# Side-chain replacements in a minibinder against nucleoside deaminase

The target was nucleoside deaminase, with the sequence: MLAAIEEARKSMSQGGLPIGSVLVRDGKIVARGHNQRVQKGDPMAHAEIDCLTHAGRQKSYKDTVLYSTLMPCYLCSGAVVQFGVPRVIVGESVNFAGGPEFMRRHNVDVVDLQNADCIEMMKKFIAEHPELWSEDIGK

The starting minibinder had the sequence: QSRRERTLRIAAEQIEDLVRKGRISEEEAFRAFDEIMNDPDVRDGEDFTRAEIAELVERAIRRVR

All structures and outcomes described here were computed from predicted interfaces, and none was measured.

## The edges of the two contact helices

The first variant carried R9N, in the binder's first helix. The predicted verdict was an equivalent binder. R9 had rested against target loop residues L113 and Q114. The shorter asparagine gave up Q114 but kept L113 and hydrogen-bonded to its backbone, perhaps an even trade. The starting design remained the incumbent, the best design so far and the basis for the next variant.

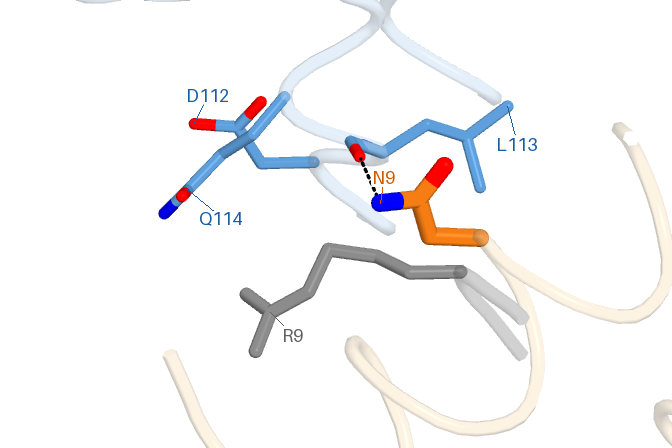
R9N beside target D112, L113 and Q114, with the old side chain in gray, the new one in orange and target residues in blue. The close-ups each come from a single predicted structure, whose polar contacts are dashed; a bond that most other predictions lack is treated as absent in the text.

With D34N and D41S made together, predicted binding was essentially untouched. Binder D34, in the second helix, had formed a salt bridge with target R87, and the similarly sized but neutral asparagine held the same arginine through a hydrogen bond. Binder position 41, in the third helix, had no lasting contact with the target in either form. Neither replacement was kept.

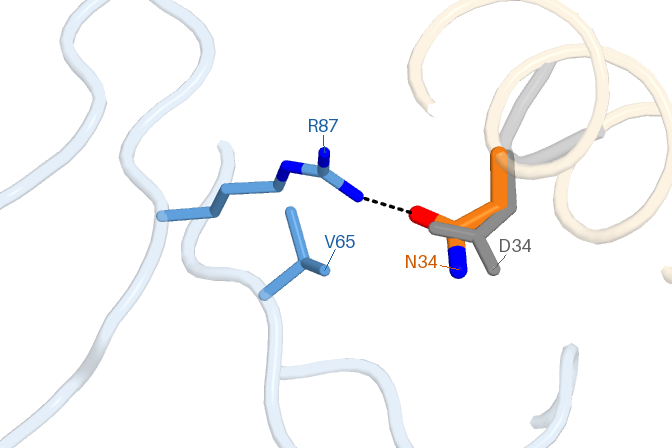
D34N with target V65 and R87.

When the binder underwent L8E, its complex was predicted to form about as readily as before. Glutamate lay against target V111 as leucine had, presumably using the nonpolar stem of its side chain. Elsewhere, binder E5 lost its salt bridge to target R104 and its hydrogen bond to the backbone of target D112, while binder R43 replaced R4 as the positive charge close to target R87. The contacts did not explain why these losses cost so little. The incumbent stayed.

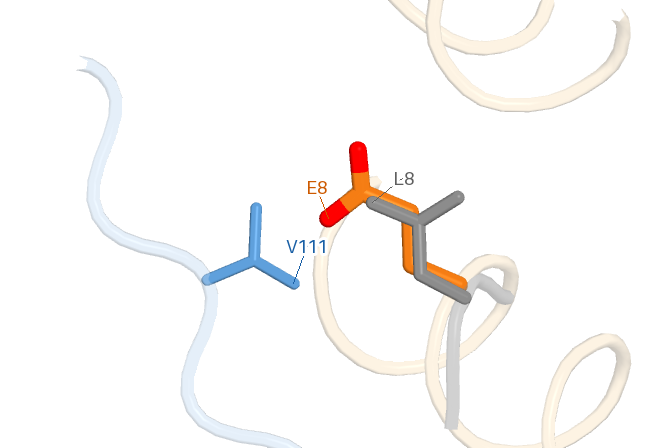
L8E next to target V111.

According to the prediction, R9L made the binder no better or worse at holding the target. Like the earlier asparagine, leucine retained target L113 and let go of Q114. Binder Q1 picked up Q114 and a hydrogen bond to the L113 backbone, and binder E5 settled against target D112, but binder A12 and V19 parted from target L113 and L2, respectively. Position 9 appeared tolerant, since charged, polar and nonpolar side chains all reached L113. R9L was not retained.

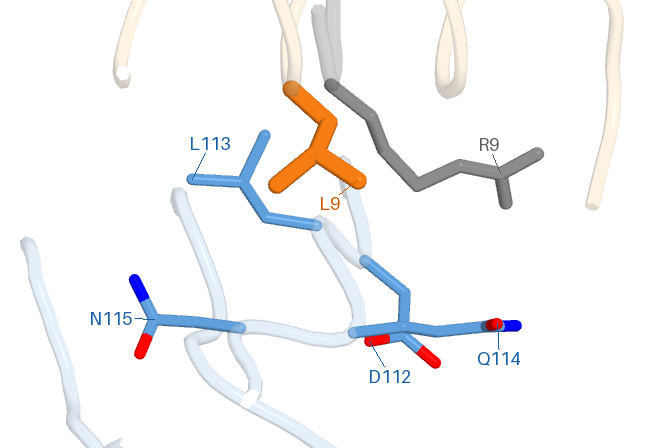
R9L alongside target D112, L113, Q114 and N115.

Judged against the incumbent, R31K conferred no real change in predicted binding. Binder R31, in the second helix, had donated a hydrogen bond to the backbone of target D26. Lysine preserved the positive charge and instead leaned on the target loop at D26 and G27, which apparently served about as well. Arginine stayed in the design.

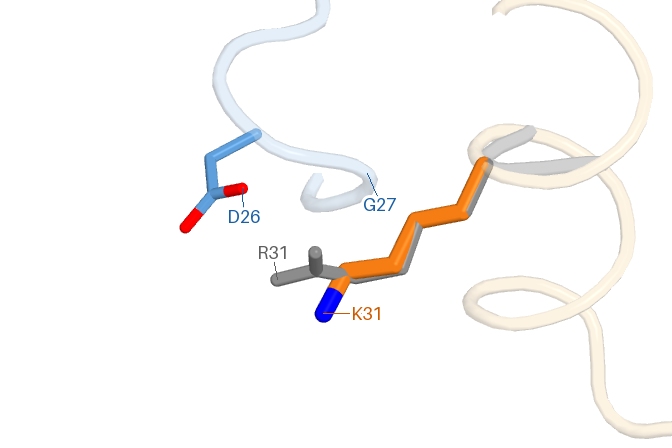
R31K with target D26 and G27.

## A binder loop away from the interface

Here the replacement was F48H, and it kept predicted binding steady. Neither phenylalanine nor histidine at this loop position made a persistent contact with the target, which probably explained why a more polar ring mattered so little. It was not carried forward.

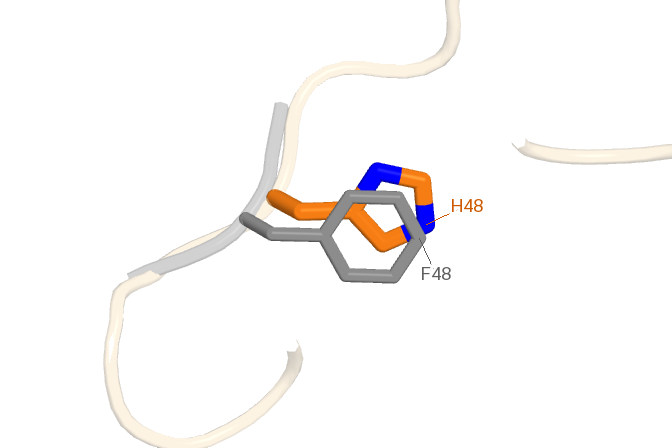
F48H, with no target residue near enough to be drawn.

## Around target R104 and the loop at G27

The next variant combined E5Y and E26L, and its computed verdict was an equivalent binder. Binder E5, in the first helix, had made a salt bridge to target R104 and a hydrogen bond to the target's D112 backbone. Tyrosine instead hydrogen-bonded to R104 and lay against target V111, suggesting that a neutral partner could also suit this arginine. Binder position 26 only grazed the target, at A3 and I29 before and at G27 afterward. Both replacements were set aside.

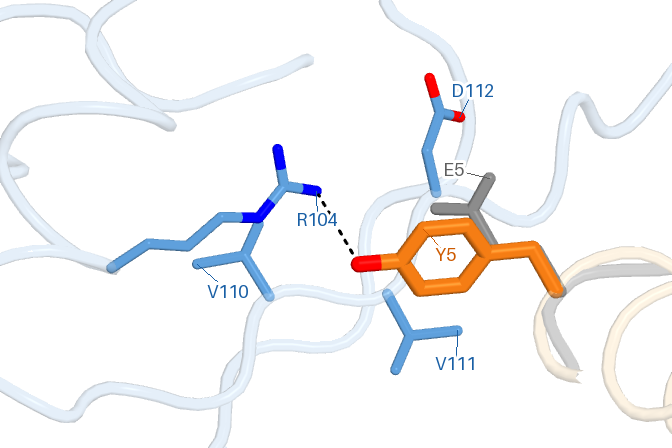
E5Y among target R104, V110, V111 and D112.

With E27Q made in the second helix, binding was expected to be much the same. Glutamate and glutamine both rested on target G27 and K28. Although a lysine was nearby, the contact seemed to depend more on the shape these two side chains share than on negative charge. The starting design was still the incumbent.

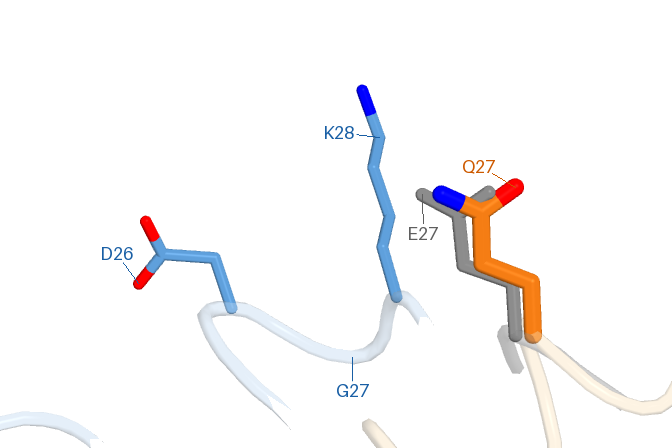
E27Q beside target D26, G27 and K28.

When the binder underwent F30L and R31P, the complex was predicted to form far less readily. Binder F30 had nestled among target V24, G27, I29 and Y67, a largely nonpolar patch, while binder R31 bonded to the target's D26 backbone. The variant could not be placed reliably on the target, so its contacts were unknown. Proline lacks the backbone NH needed within a helix, and leucine offers less surface than a phenyl ring. Either could have contributed, and both were dropped.

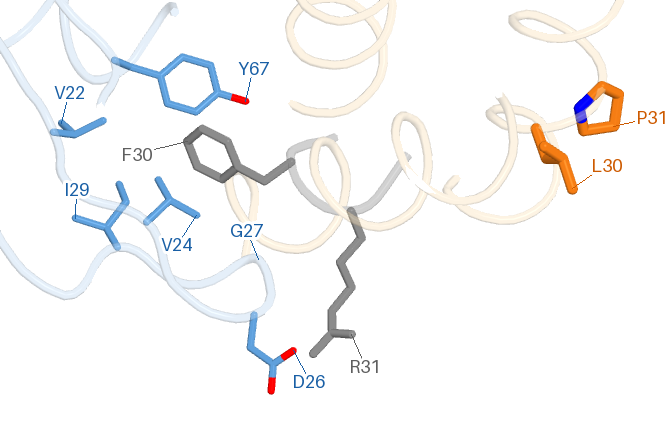
F30L and R31P laid onto the earlier design's pose, with target V24, D26, G27, I29 and Y67.

## The second helix against the target's strands

According to the prediction, F33L with D34N made the binder better at holding the target. Binder F33 had touched target I89, whereas leucine lay against target Y67. Binder N34 again exchanged the salt bridge to target R87 for a hydrogen bond, and binder R31 gained contact with target G27.

Since D34N had made little difference alongside D41S, the leucine was the likelier contributor, perhaps because a smaller, more flexible side chain fitted these strands better. F33L was never tried alone, however. Both replacements entered the new incumbent.

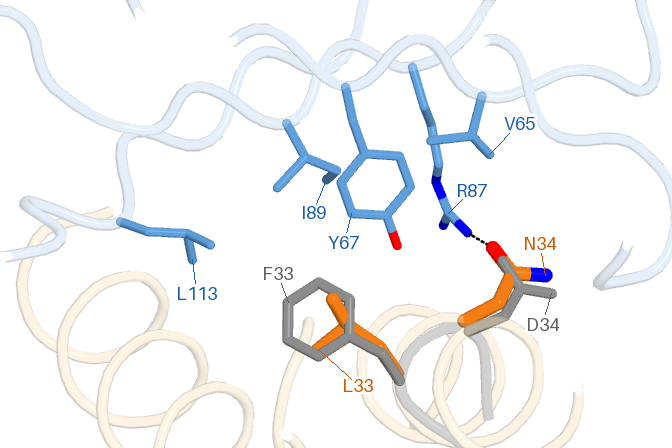
F33L and D34N with target V65, Y67, R87, I89 and L113.

Judged against that incumbent, M37A with D44R conferred improved predicted binding. Binder M37 had stretched across target R87, I89 and V111, while alanine scarcely reached R87. Binder position 44, in the third helix, made no stable target contact before or after. The contacts did not account for the gain. Alanine's preference for helices, relief of crowding or the altered charge might have helped, but the two replacements could not be separated. Both were carried forward.

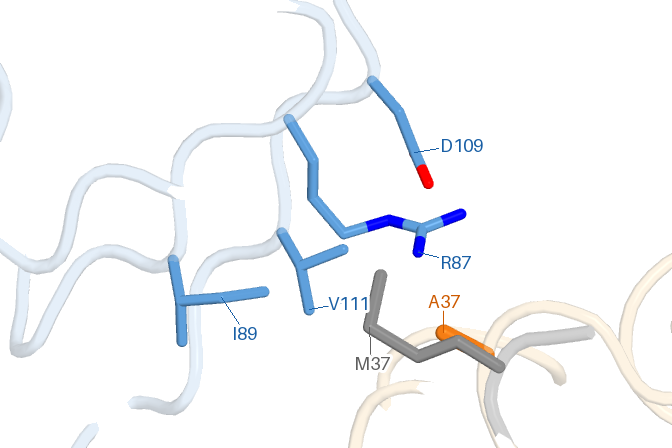
M37A facing target R87, I89, D109 and V111.

## The charged rim and the patch at target Y67

Here the replacements were E5R and E27Q, and they lowered predicted binding sharply. Arginine at binder position 5 lost the salt bridge to target R104 and the hydrogen bond to the target's D112 backbone, lying instead against D112 and Q114. Binder Q27 kept the contacts with target G27 and K28.

E27Q alone had been harmless in the starting design, which pointed to E5R. Because the L8E variant had lost the same E5 bonds without penalty, bringing a positive charge toward R104 was a more plausible cause than the missing bonds alone. The variant was discarded.

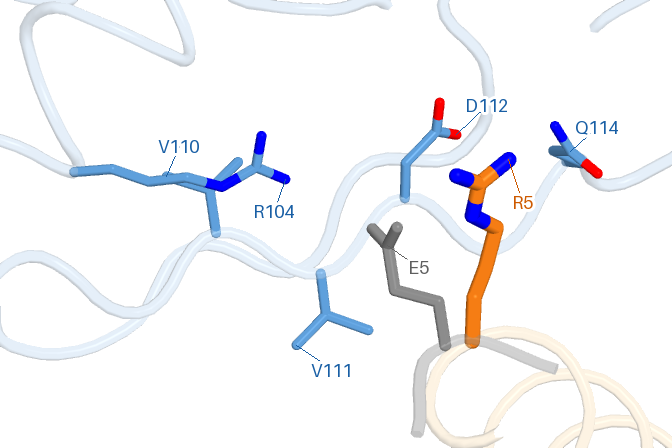
E5R with target R104, V111, D112 and Q114.

For the variant carrying E27M and F30H, the predicted verdict was an impaired binder. Methionine touched target G27 and K28 just as glutamate had. Histidine kept target V24, G27 and Y67 and added a hydrogen bond to Y67, but no longer reached I29. A smaller, polar ring may have suited this nonpolar patch poorly, since burying polar atoms costs them their bonds to water. A contribution from E27M could not be excluded, and neither was kept.

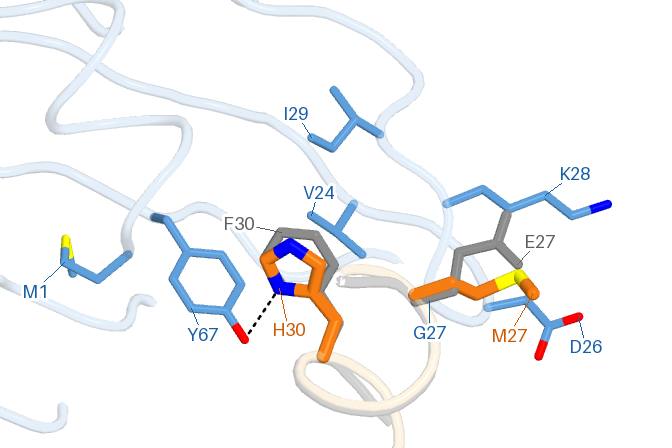
F30H and E27M with target V24, G27, K28, I29 and Y67.

With N38Y made on its own, predicted binding was severely compromised. Binder N38, in the second helix, had hydrogen-bonded to target R87, and with tyrosine no dependable arrangement of the complex emerged. The effect belonged to this single replacement, although its mechanism was uncertain. A bulky ring may not have fitted where the compact amide met the arginine. The incumbent kept N38.

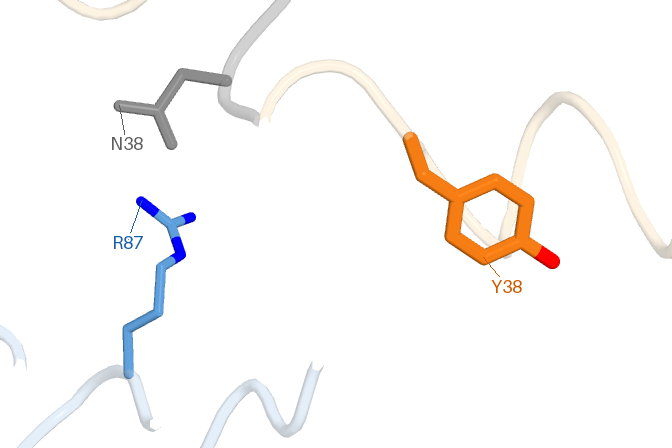
N38Y laid onto the earlier design's pose, beside target R87.

## The target's N-terminus, R87 and the stretch from R104 to N115

When the binder underwent E16F and N34E, the complex was expected to form much less readily. Binder E16, in the first helix, had touched target L2 and hydrogen-bonded to target N115, while binder N34 had bonded to target R87. The variant sat differently on the target, and neither new side chain held a steady contact. Glutamate might have seemed a natural partner for R87, given the original aspartate's salt bridge, but no such bridge appeared. Either replacement could have caused the shift, and both were rejected.

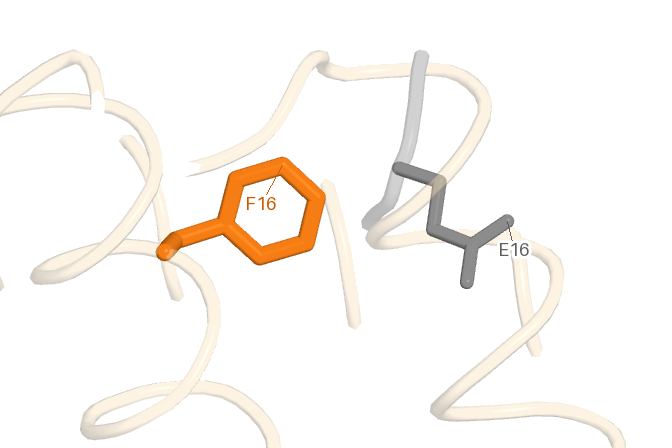
E16F with the old binder laid onto the new pose and no target residue near enough to be drawn.

According to the prediction, R4K with E5H made the binder far worse at holding the target. Binder R4 had formed a salt bridge with target D109 despite lying near the positive target R87, and binder E5 had engaged target R104 and D112. No trustworthy placement was found for the variant. Lysine offers fewer hydrogen-bonding directions than arginine, and histidine lacks glutamate's negative charge, so two neighboring charge pairs may have been disturbed at once. The incumbent was unchanged.

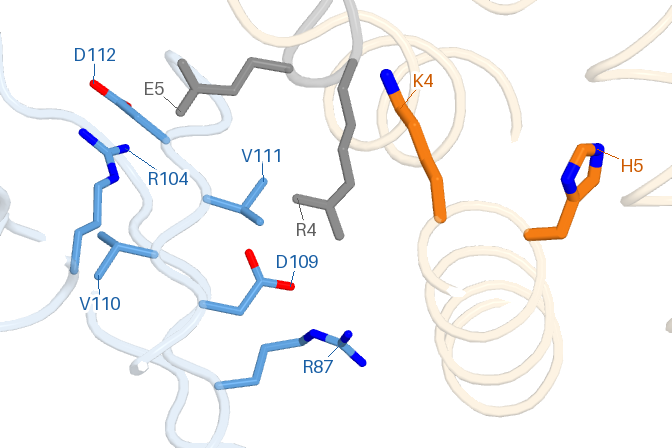
R4K and E5H laid onto the earlier design's pose, with target R87, R104, D109 and D112.

Judged against the incumbent, A12N conferred improved binding in the prediction. Asparagine, in the first helix, rested on target L113 as alanine had, and the new contacts arose elsewhere. Binder Q1 hydrogen-bonded to the backbone of target D112 and touched Q114, while binder E16 gained a hydrogen bond to the backbone of target L2. The larger side chain may have subtly reseated the helix, bringing other residues within reach of their partners. A12N joined the incumbent.

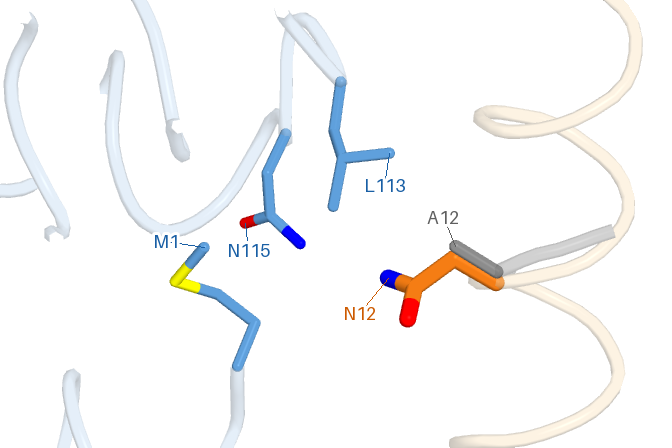
A12N with target M1, L113 and N115.

## The nonpolar strand surface and the target's arginines

Here F30I and A37I were combined, and they lowered predicted binding greatly. Binder I30 kept target V24, G27 and I29 but lost Y67, while binder I37 pressed against target R87. Binder E16 exchanged a hydrogen bond to the target's M1 backbone for one to N115, and binder E27 and R31 lost their packing against target G27 and D26, respectively. Binder E26 gained a hydrogen bond to the backbone of target A3 but approached the likewise negative target E6.

Losing the aromatic ring may have unsettled the interface, as may adding two beta-branched residues to one helix. Their shares could not be separated, and neither replacement was adopted.

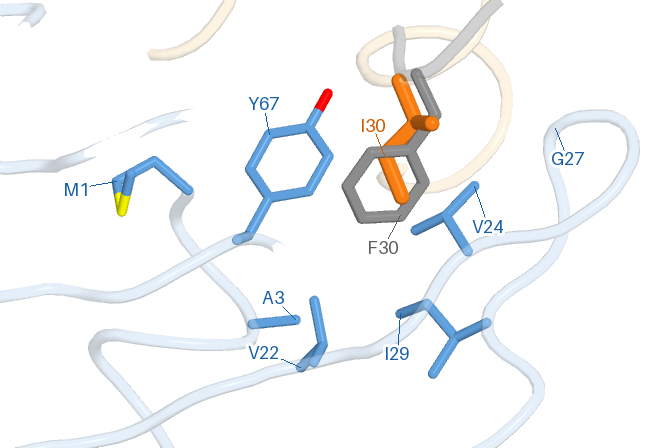
F30I among target V22, V24, G27, I29 and Y67.

For the variant with E5K and N34W, the computed verdict was a heavily impaired binder. Binder E5 had bonded to target R104 and D112, and binder N34 to target R87, but the new complex was too uncertain for its contacts to be read. Lysine near R104 might have been repelled, as proposed for E5R, and tryptophan might have been too large beside R87. The incumbent stood.

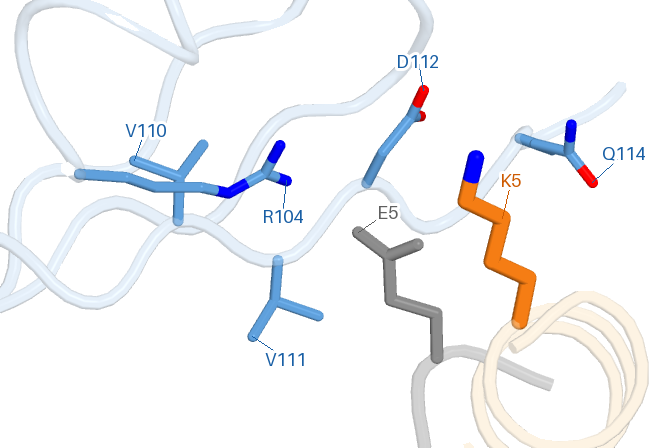
E5K with target R104, V111, D112 and Q114.

## The interface as a whole

The best design overall carried A12N, F33L, D34N, M37A and D44R. It was predicted to bind far better than the starting design, and its interface was modelled with confidence.

Its sequence was: QSRRERTLRIANEQIEDLVRKGRISEEEAFRALNEIANDPDVRRGEDFTRAEIAELVERAIRRVR

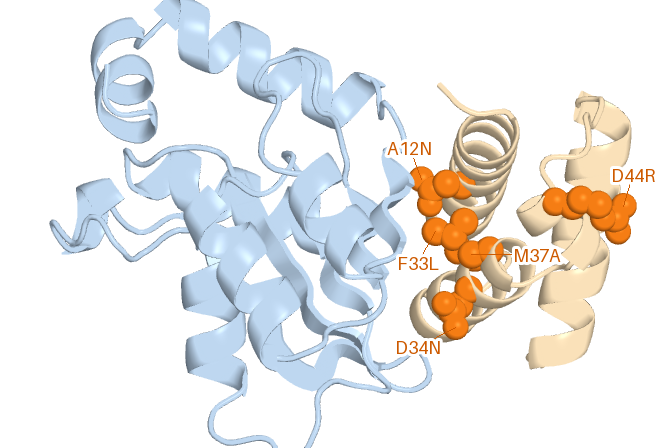
The whole final complex, with the target in pale blue, the binder in pale orange and the side chains that differ from the start as orange spheres.

Along the binder's first helix, the predictions favored complementary charges, with R4 facing target D109, E5 facing target R104 and the untested R20 facing target D117. Asparagine was preferred to alanine at binder position 12, against target L113, and binder E16 supplied hydrogen bonds to the target's N-terminal backbone. Binder positions 8 and 9 accepted quite different side chains that still reached target V111 and L113.

Along the second helix, the predictions favored a nonpolar aromatic ring at position 30, spanning target V24, G27, I29 and Y67, and compact hydrogen-bonding side chains at positions 34 and 38 for target R87. Leucine at 33, alanine at 37 and, away from the interface, arginine at 44 were favored only as members of pairs. Binder positions 27 and 31 tolerated conservative replacements.

The predictions argued most directly against tyrosine at binder position 38. With the caution owed to paired replacements, they also argued against a positive charge at 5, altering 4 and 5 together, giving up phenylalanine at 30, proline at 31, phenylalanine at 16 and larger side chains at 34.